Shaping a nanobody against a DUF4160 protein

A phenylalanine on one of the target's strands lies at the heart of this site, with the nanobody's CDR2 and CDR3 loops gathered around it. The target is a DUF4160 domain-containing protein from Bacteroidota.

Target sequence: MPEIFRFYGFSFFFYSREHEPIHVHVEGAEGFAKYNYDGNDFVLAISKGLKNNELKKIKFVIDENKDIIISRWKAYFED

Starting nanobody: EVQLLESGGGEVQPGGSLRLSCAASGFTVERAFMSWYRQAPGKQREWVSIIIQFFPPQYAESVKGRFTISRDNAKNTLYLQMSSLRAEDTAVYYCARAQLAEGPRDGDYYAPYWGQGTLVTVKP

Co-folded model of the target and the binder:
Amino acid sequence: MPEIFRFYGFSFFFYSREHEPIHVHVEGAEGFAKYNYDGNDFVLAISKGLKNNELKKIKFVIDENKDIIISRWKAYFED
Amino acid sequence: EVQLLESGGGEVQPGGSLRLSCAASGFTVERAFMSWYRQAPGKQREWVSIIIQFFPPQYAESVKGRFTISRDNAKNTLYLQMSSLRAEDTAVYYCARAQLAEGPRDGDYYAPYWGQGTLVTVKP
């Protein structure tokens, strides 16, 4: 799994699913989340074990680092 | 257009204090990863501090306990309060908007946007 970065105990990474839309998985000690990119924004698709304030913090981190997430997706999955 | 304008630099005696300001435009400091860097003559630029909404501020070990980063969201302005200044703190101080650096280290940063810098000189 290509890990992009880590922040405050959360791992932000991709699964190797070459035909899926741009997405990011987030995994922490208590749970996980997946956010899908709709062409404009990363939108929460699924979560388990994370509180609403944790999801808000994760969304904030994704939004402020959108450029590197999209860039790394393209580097891993687009020739 | 992202703009960052530093001010408040100057000459100070050892043990003195200065407050640096950074007026931002083109984005909202509240929602950004806001940081200070510095570059001493002949040395590489080094990270000083970062403030991020929802997270505690972080500091380089060399300034911890002496420097305080803060922001005023209503004024869209970032601050660095420096106290107990030492000769080794002499540098050009840069306000920066940062992003997370790729890699396995928790909370590693790089800064694609910089201000022009403000010079702080601490007399020996």

That residue is target Phe7, and a nearby helix presents Phe60 and Glu64. Numbering runs sequentially along each chain, without an antibody scheme. All structures and changes in binding here are computed predictions, not measurements. Each step makes one or more swaps in the incumbent, the best nanobody so far, and is judged against it.

Step 1. Q: In CDR2, Ile52 rests against target Phe7 and Phe60. What does Ile52 to Val do? A: Predicted affinity holds about level, and the incumbent stays. Valine reaches both rings, so the extra carbon seems dispensable. Elsewhere, binder Arg31 loses its salt bridge to target Asp63.

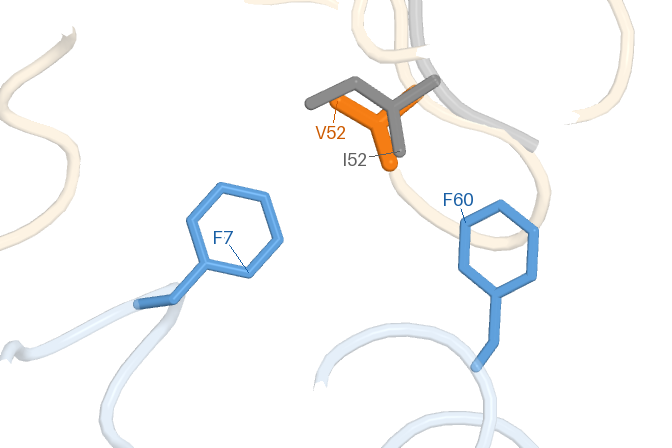
Ile52 to Val beside target Phe7 and Phe60, with the old side chain gray, the new one orange and target residues blue. Only one of the repeated predictions is pictured each time, with dashes for its possible hydrogen bonds; the text goes by what most predictions agree on, which may be fewer bonds.

Step 2. Q: Suppose Ile52 to Val comes with Val29 to Phe, at a CDR1 position with no steady target contact. What follows? A: The modelled interface improves, and both swaps are carried forward. Phe29 makes no lasting contact either, but binder Arg31 now leans on target Glu64, among other shifts. Since Val52 alone was neutral, Phe29 probably contributes, perhaps by reshaping CDR1.

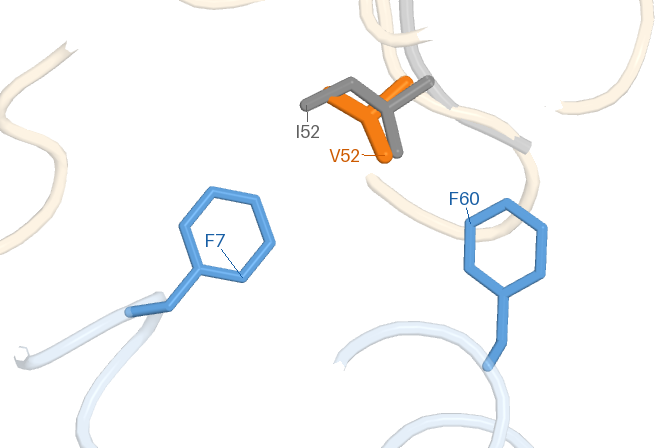
Ile52 to Val, with target Phe7 and Phe60.

Step 3. Q: Gly107 in CDR3 shares a backbone hydrogen bond with target Arg6. How does Gly107 to Phe fare? A: The prediction hardly moves, and glycine stays. That bond disappears, as do those from binder Gly103 to target Ile4 and from binder Asp106 to target Tyr8. The contacts do not explain why these losses cost so little.

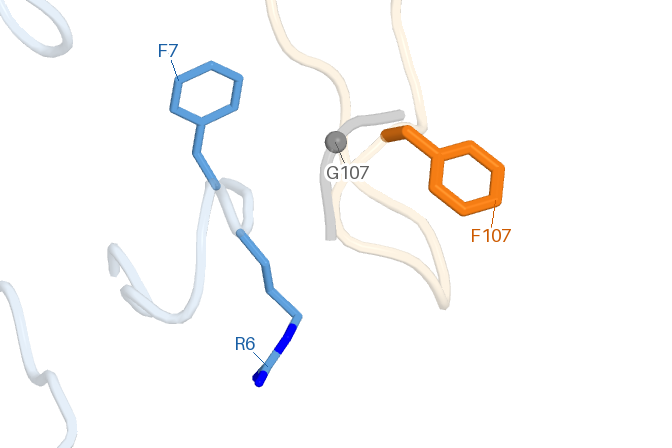
Gly107 to Phe, near target Arg6 and Phe7.

Step 4. Q: Asp108 in CDR3 has no steady partner on the target. What comes of reversing its charge with Asp108 to Arg? A: Predicted affinity is essentially unchanged, so the swap is dropped. Arginine finds no partner either, suggesting that charge alone matters little here.

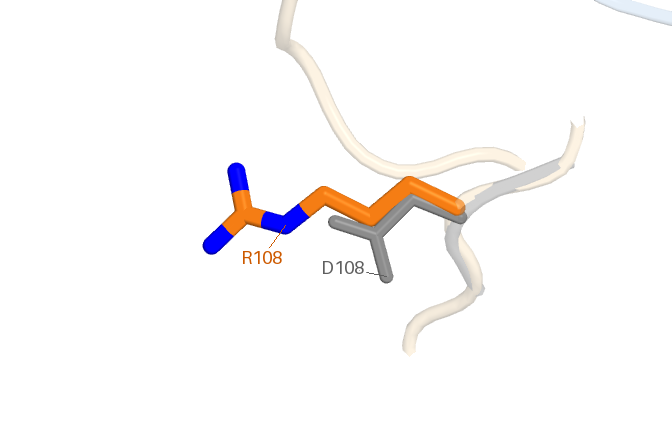
Asp108 to Arg, with no target residue close enough to draw.

Step 5. Q: Gln58 in CDR2 lies against target Tyr8. What about Gln58 to Arg? A: Predicted affinity rises, and Arg58 joins the incumbent. It touches the same tyrosine, so the contacts show no obvious cause. Its flat, positive guanidinium group may suit the aromatic ring better than an amide does.

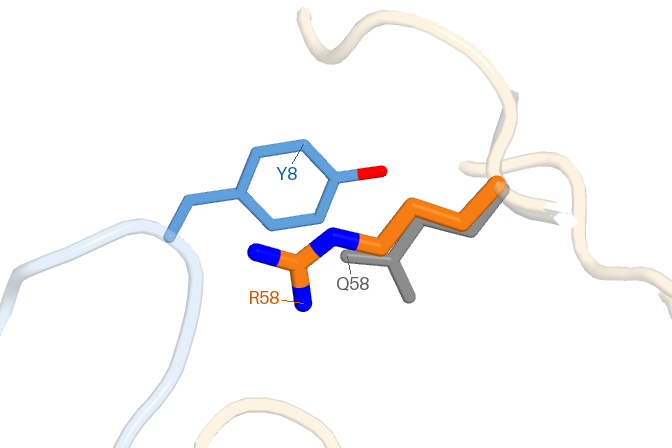
Gln58 to Arg, beside target Tyr8.

Step 6. Q: Pro112, late in CDR3, makes no regular contact with the target. Does Pro112 to Leu change anything? A: The modelled interface is about as good as before, and proline remains. Leucine also stays off the target, and the loop apparently manages without proline's rigidity.

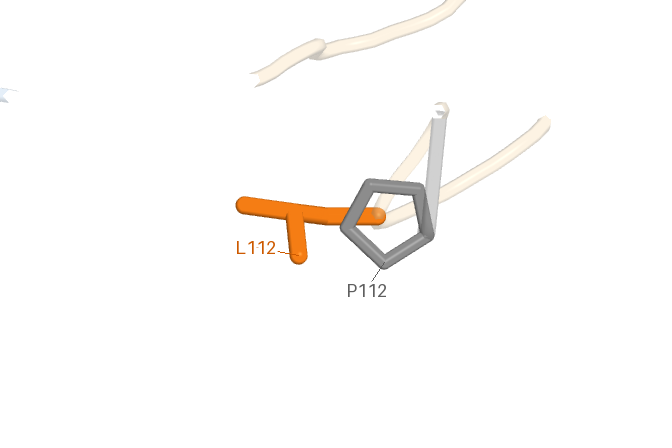
Pro112 to Leu, with no target residue in drawing range.

Step 7. Q: In CDR2, Pro57 grazes target Tyr8 while Arg58 presses on it. What happens with Pro57 to Met plus Arg58 to Leu? A: Predicted affinity falls steeply, and the incumbent stands. Met57 and Leu58 meet Tyr8 much as their predecessors did, while binder Gly103 loses its backbone bond to target Ile4. Losing proline's stiffness or arginine's charge could be responsible.

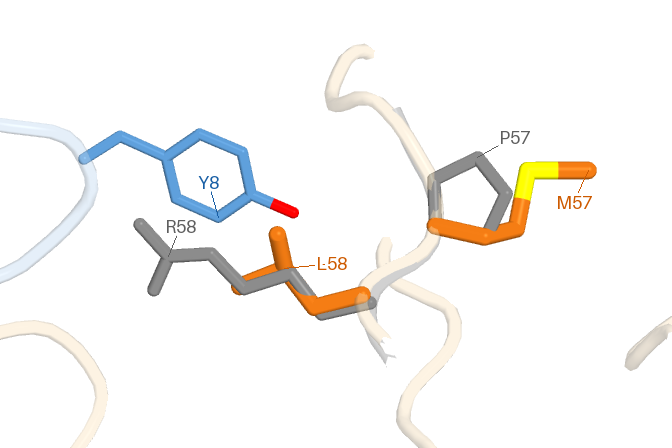
Arg58 to Leu and Pro57 to Met, around target Tyr8.

Step 8. Q: Binder Arg58 meets target Tyr8, and Tyr109 in CDR3 meets target Phe7. Where do Arg58 to Ser and Tyr109 to Phe lead? A: The modelled interface deteriorates sharply, and neither is kept. Ser58 hydrogen-bonds to Tyr8, Phe109 still touches Phe7, and binder Phe54 slips off target Lys57. Removing Arg58 is common to this step and the previous one, which casts suspicion on that loss without isolating it.

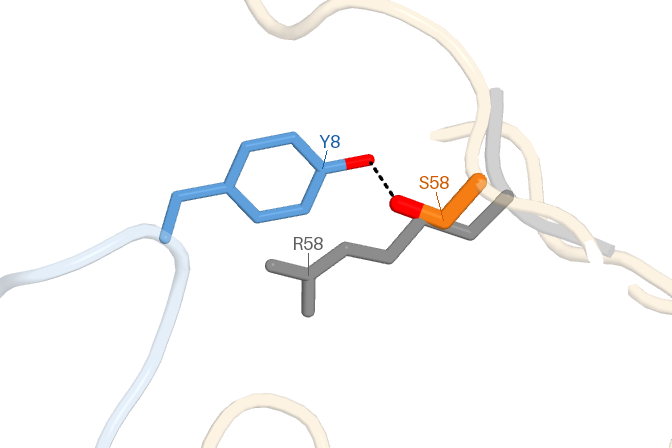
Arg58 to Ser, next to target Tyr8.

Step 9. Q: Arg31 in CDR1 touches target Phe60 and salt-bridges Glu64. Leu100 in CDR3 nestles among target Phe5, Phe7 and Asn65, with a backbone hydrogen bond to Asn65. What do Arg31 to Thr and Leu100 to Pro bring? A: Predicted affinity falls, so both are discarded. Thr31 trades the salt bridge for a hydrogen bond. Pro100 keeps its neighbours but loses the Asn65 bond, plausibly because proline has no backbone NH. Either swap could carry the cost.

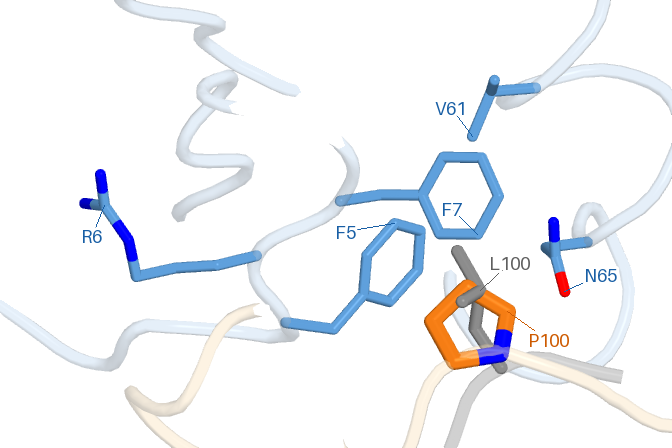
Leu100 to Pro, among target Phe5, Arg6, Phe7, Val61 and Asn65.

Step 10. Q: Phe54 in CDR2 lies along target Lys56, Lys57 and Phe60, while Ala101 in CDR3 just brushes target Ile4 and Phe5. How do Phe54 to Glu and Ala101 to Phe turn out? A: The modelled interface deteriorates severely, and the pair is rejected. The nanobody cannot be placed reliably, so its new contacts are unknown. Glutamate might complement the lysines, but it gives up a broad nonpolar face, and Phe101 may crowd the strand.

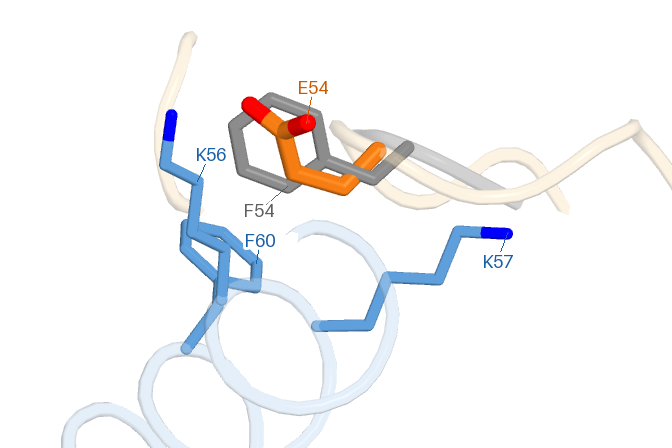
Phe54 to Glu, with target Lys56, Lys57 and Phe60.

Step 11. Q: Return to binder Arg31, which touches target Phe60 and pairs with Glu64. What does Arg31 to His do by itself? A: Predicted affinity falls, and arginine stays. Histidine only skims those residues and forms no salt bridge. Shorter and mostly uncharged, it probably lacks both the reach and the attraction.

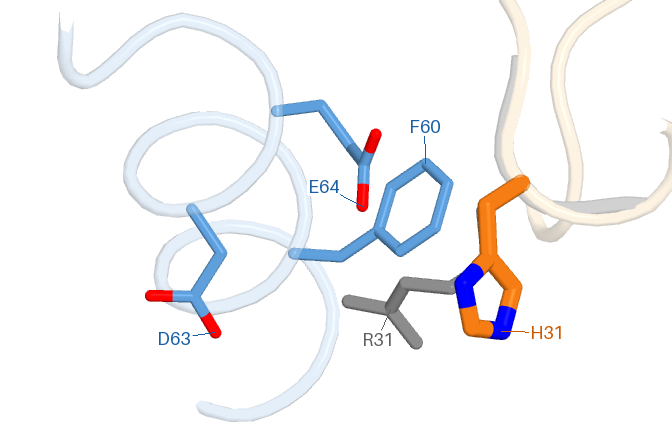
Arg31 to His, near target Phe60, Asp63 and Glu64.

Step 12. Q: Binder Phe54 covers target Lys56, Lys57 and Phe60. What is the effect of Phe54 to Ile? A: There is a large fall in predicted affinity, and the incumbent holds. Isoleucine retains Lys57 and Phe60 but misses Lys56. Being hydrophobic seems insufficient: a flat ring probably fits better against Phe60 and the lysines' carbon chains.

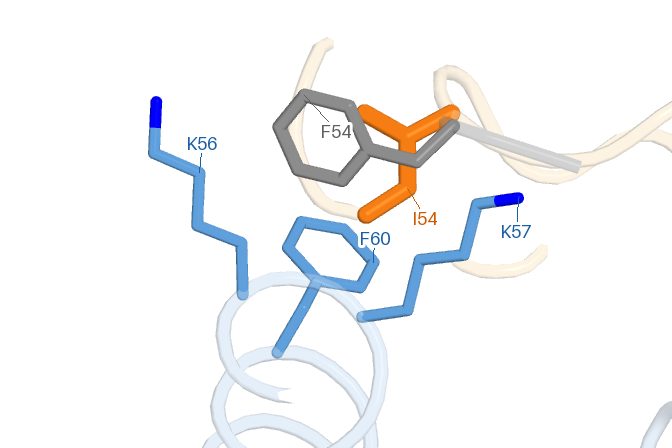
Phe54 to Ile, against target Lys56, Lys57 and Phe60.

Step 13. Q: Phe33 in CDR1 contacts target Phe7 and Glu64, and binder Tyr109 also borders Phe7. What of Phe33 to Asn with Tyr109 to Trp? A: The modelled interface deteriorates greatly, and both are dropped. No trustworthy binding arrangement emerges. Making one neighbour of Phe7 small and polar while enlarging another may spoil the fit, though their effects cannot be separated.

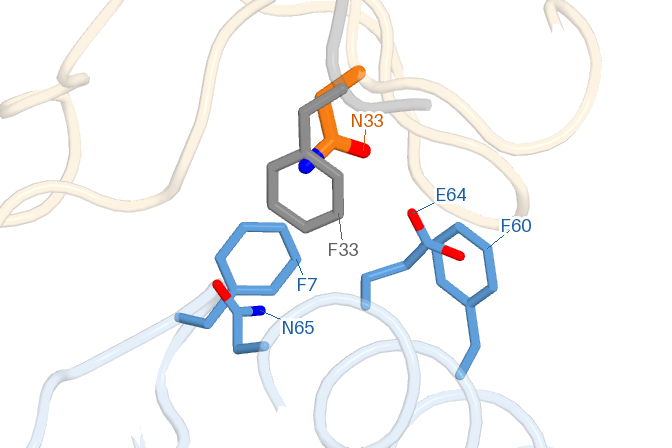
Phe33 to Asn, with target Phe7, Phe60, Glu64 and Asn65.

Step 14. Q: Binder Leu100 sits against target Phe5, Phe7 and Asn65, bonding to the last through its backbone. How does Leu100 to Val compare? A: Predicted affinity falls, so leucine is retained. Valine touches the same residues, but the Asn65 bond goes, along with the bond from binder Gly107 to target Arg6. Both also vanish in the Pro100 variant, suggesting that leucine's shape helps seat the loop.

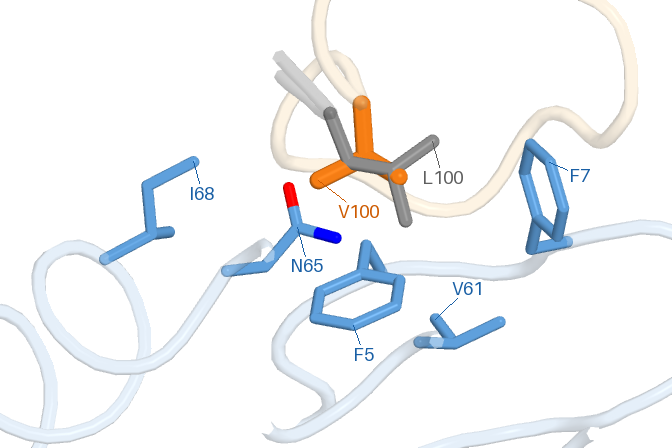
Leu100 to Val, among target Phe5, Phe7, Val61, Asn65 and Ile68.

Step 15. Q: Phe55 in CDR2 touches target Phe7, Tyr8, Lys57 and Val61. Asp106 in CDR3 lies along target Arg6 through Tyr8 and hydrogen-bonds to the backbone of Tyr8 and Gly9. What results from Phe55 to Ile and Asp106 to Trp? A: Predicted affinity falls a long way, leaving the incumbent in place. The nanobody's position becomes too uncertain to read contacts. Tryptophan cannot accept hydrogen bonds as aspartate does, and isoleucine offers less surface, so either might be responsible.

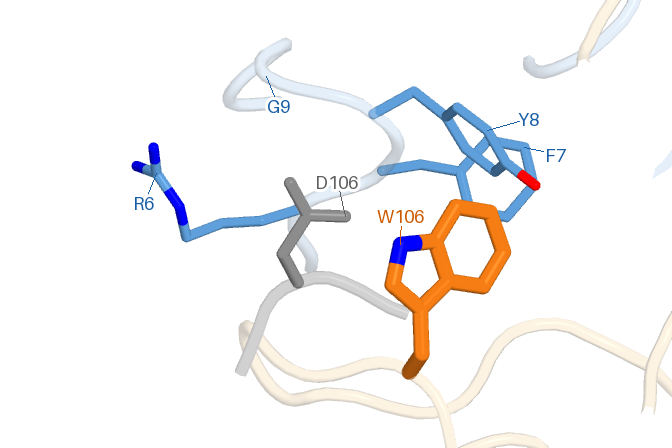
Asp106 to Trp, laid onto the earlier design's pose, with target Arg6, Phe7, Tyr8 and Gly9.

Step 16. Q: Binder Asp108 still has no steady target contact. What does Asp108 to Thr yield? A: The modelled interface improves, and Thr108 enters the incumbent. It gains no contact that would explain this. Since arginine was neutral, removing the negative charge is unlikely to be the whole story; threonine may favor a useful loop shape.

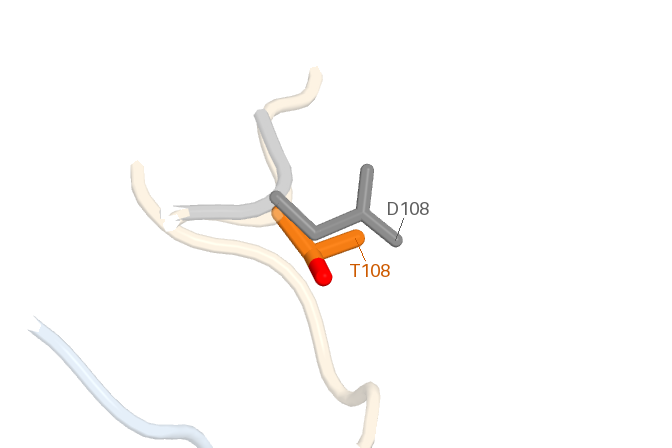
Asp108 to Thr, with no target residue near enough to show.

Step 17. Q: Binder Arg31 engages target Phe60 and Glu64, while Pro56 in CDR2 rests on target Tyr8 and bonds to it through the backbone. What follows Arg31 to Ile with Pro56 to Trp? A: The modelled interface deteriorates markedly, and neither survives. Ile31 keeps both neighbours without the salt bridge, and Trp56 keeps the backbone bond without the packing. Both losses may contribute.

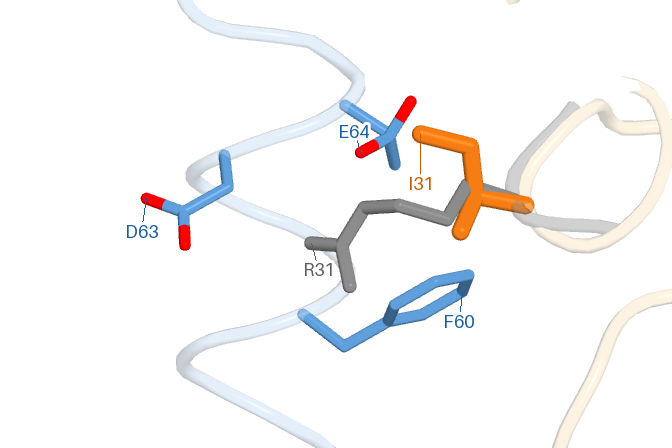
Arg31 to Ile, near target Phe60, Asp63 and Glu64.

Step 18. Q: Ala98, early in CDR3, has no lasting contact with the target. What about Ala98 to Val? A: Predicted affinity stays roughly where it was, and alanine remains. Valine does not engage the target either, and its extra bulk seems tolerated.

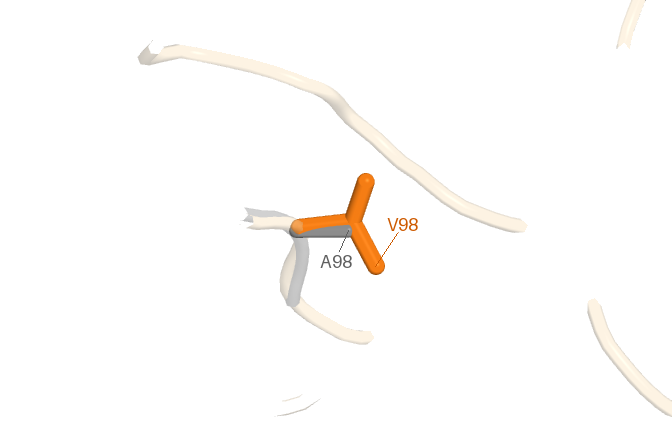
Ala98 to Val, with no target residue close enough to appear.

The best design comes from step 16 and carries Val29 to Phe, Ile52 to Val, Gln58 to Arg and Asp108 to Thr. Its modelled interface is far better than the starting one and is predicted with confidence.

Final nanobody: EVQLLESGGGEVQPGGSLRLSCAASGFTFERAFMSWYRQAPGKQREWVSIIVQFFPPRYAESVKGRFTISRDNAKNTLYLQMSSLRAEDTAVYYCARAQLAEGPRDGTYYAPYWGQGTLVTVKP

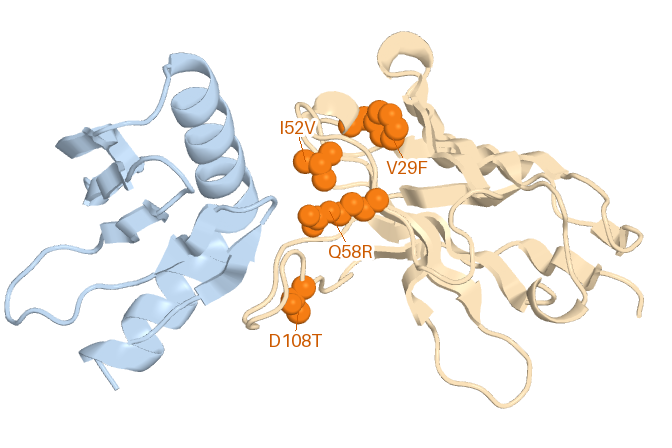
The whole final complex, with the target pale blue, the binder pale orange and side chains that differ from the start as orange spheres.

What, then, does this target want? The predictions favor nonpolar and aromatic cover for target Phe7, supplied by binder Phe33, Val52, Phe55, Leu100 and Tyr109. Along the helix, they favor an aromatic ring at binder position 54 against target Lys57 and Phe60, and a long, positive side chain at binder position 31 to reach target Glu64. Beside target Tyr8, they prefer arginine at binder position 58.

In the favored model, CDR3 adds polar anchors: Gly103, Asp106 and Gly107 hydrogen-bond to the target's backbone, although Gly107 can be replaced at little predicted cost, and Glu102 pairs with target Arg72. Away from direct contact, the predictions favor binder Thr108 and, in the company of Val52, Phe29. They argue against trading binder Phe54 for isoleucine, shortening Leu100 or giving up the Arg31 salt bridge. Less certainly, because those swaps came in pairs, they also discourage replacing binder Phe33, Phe55, Pro56, Pro57, Asp106 or Tyr109.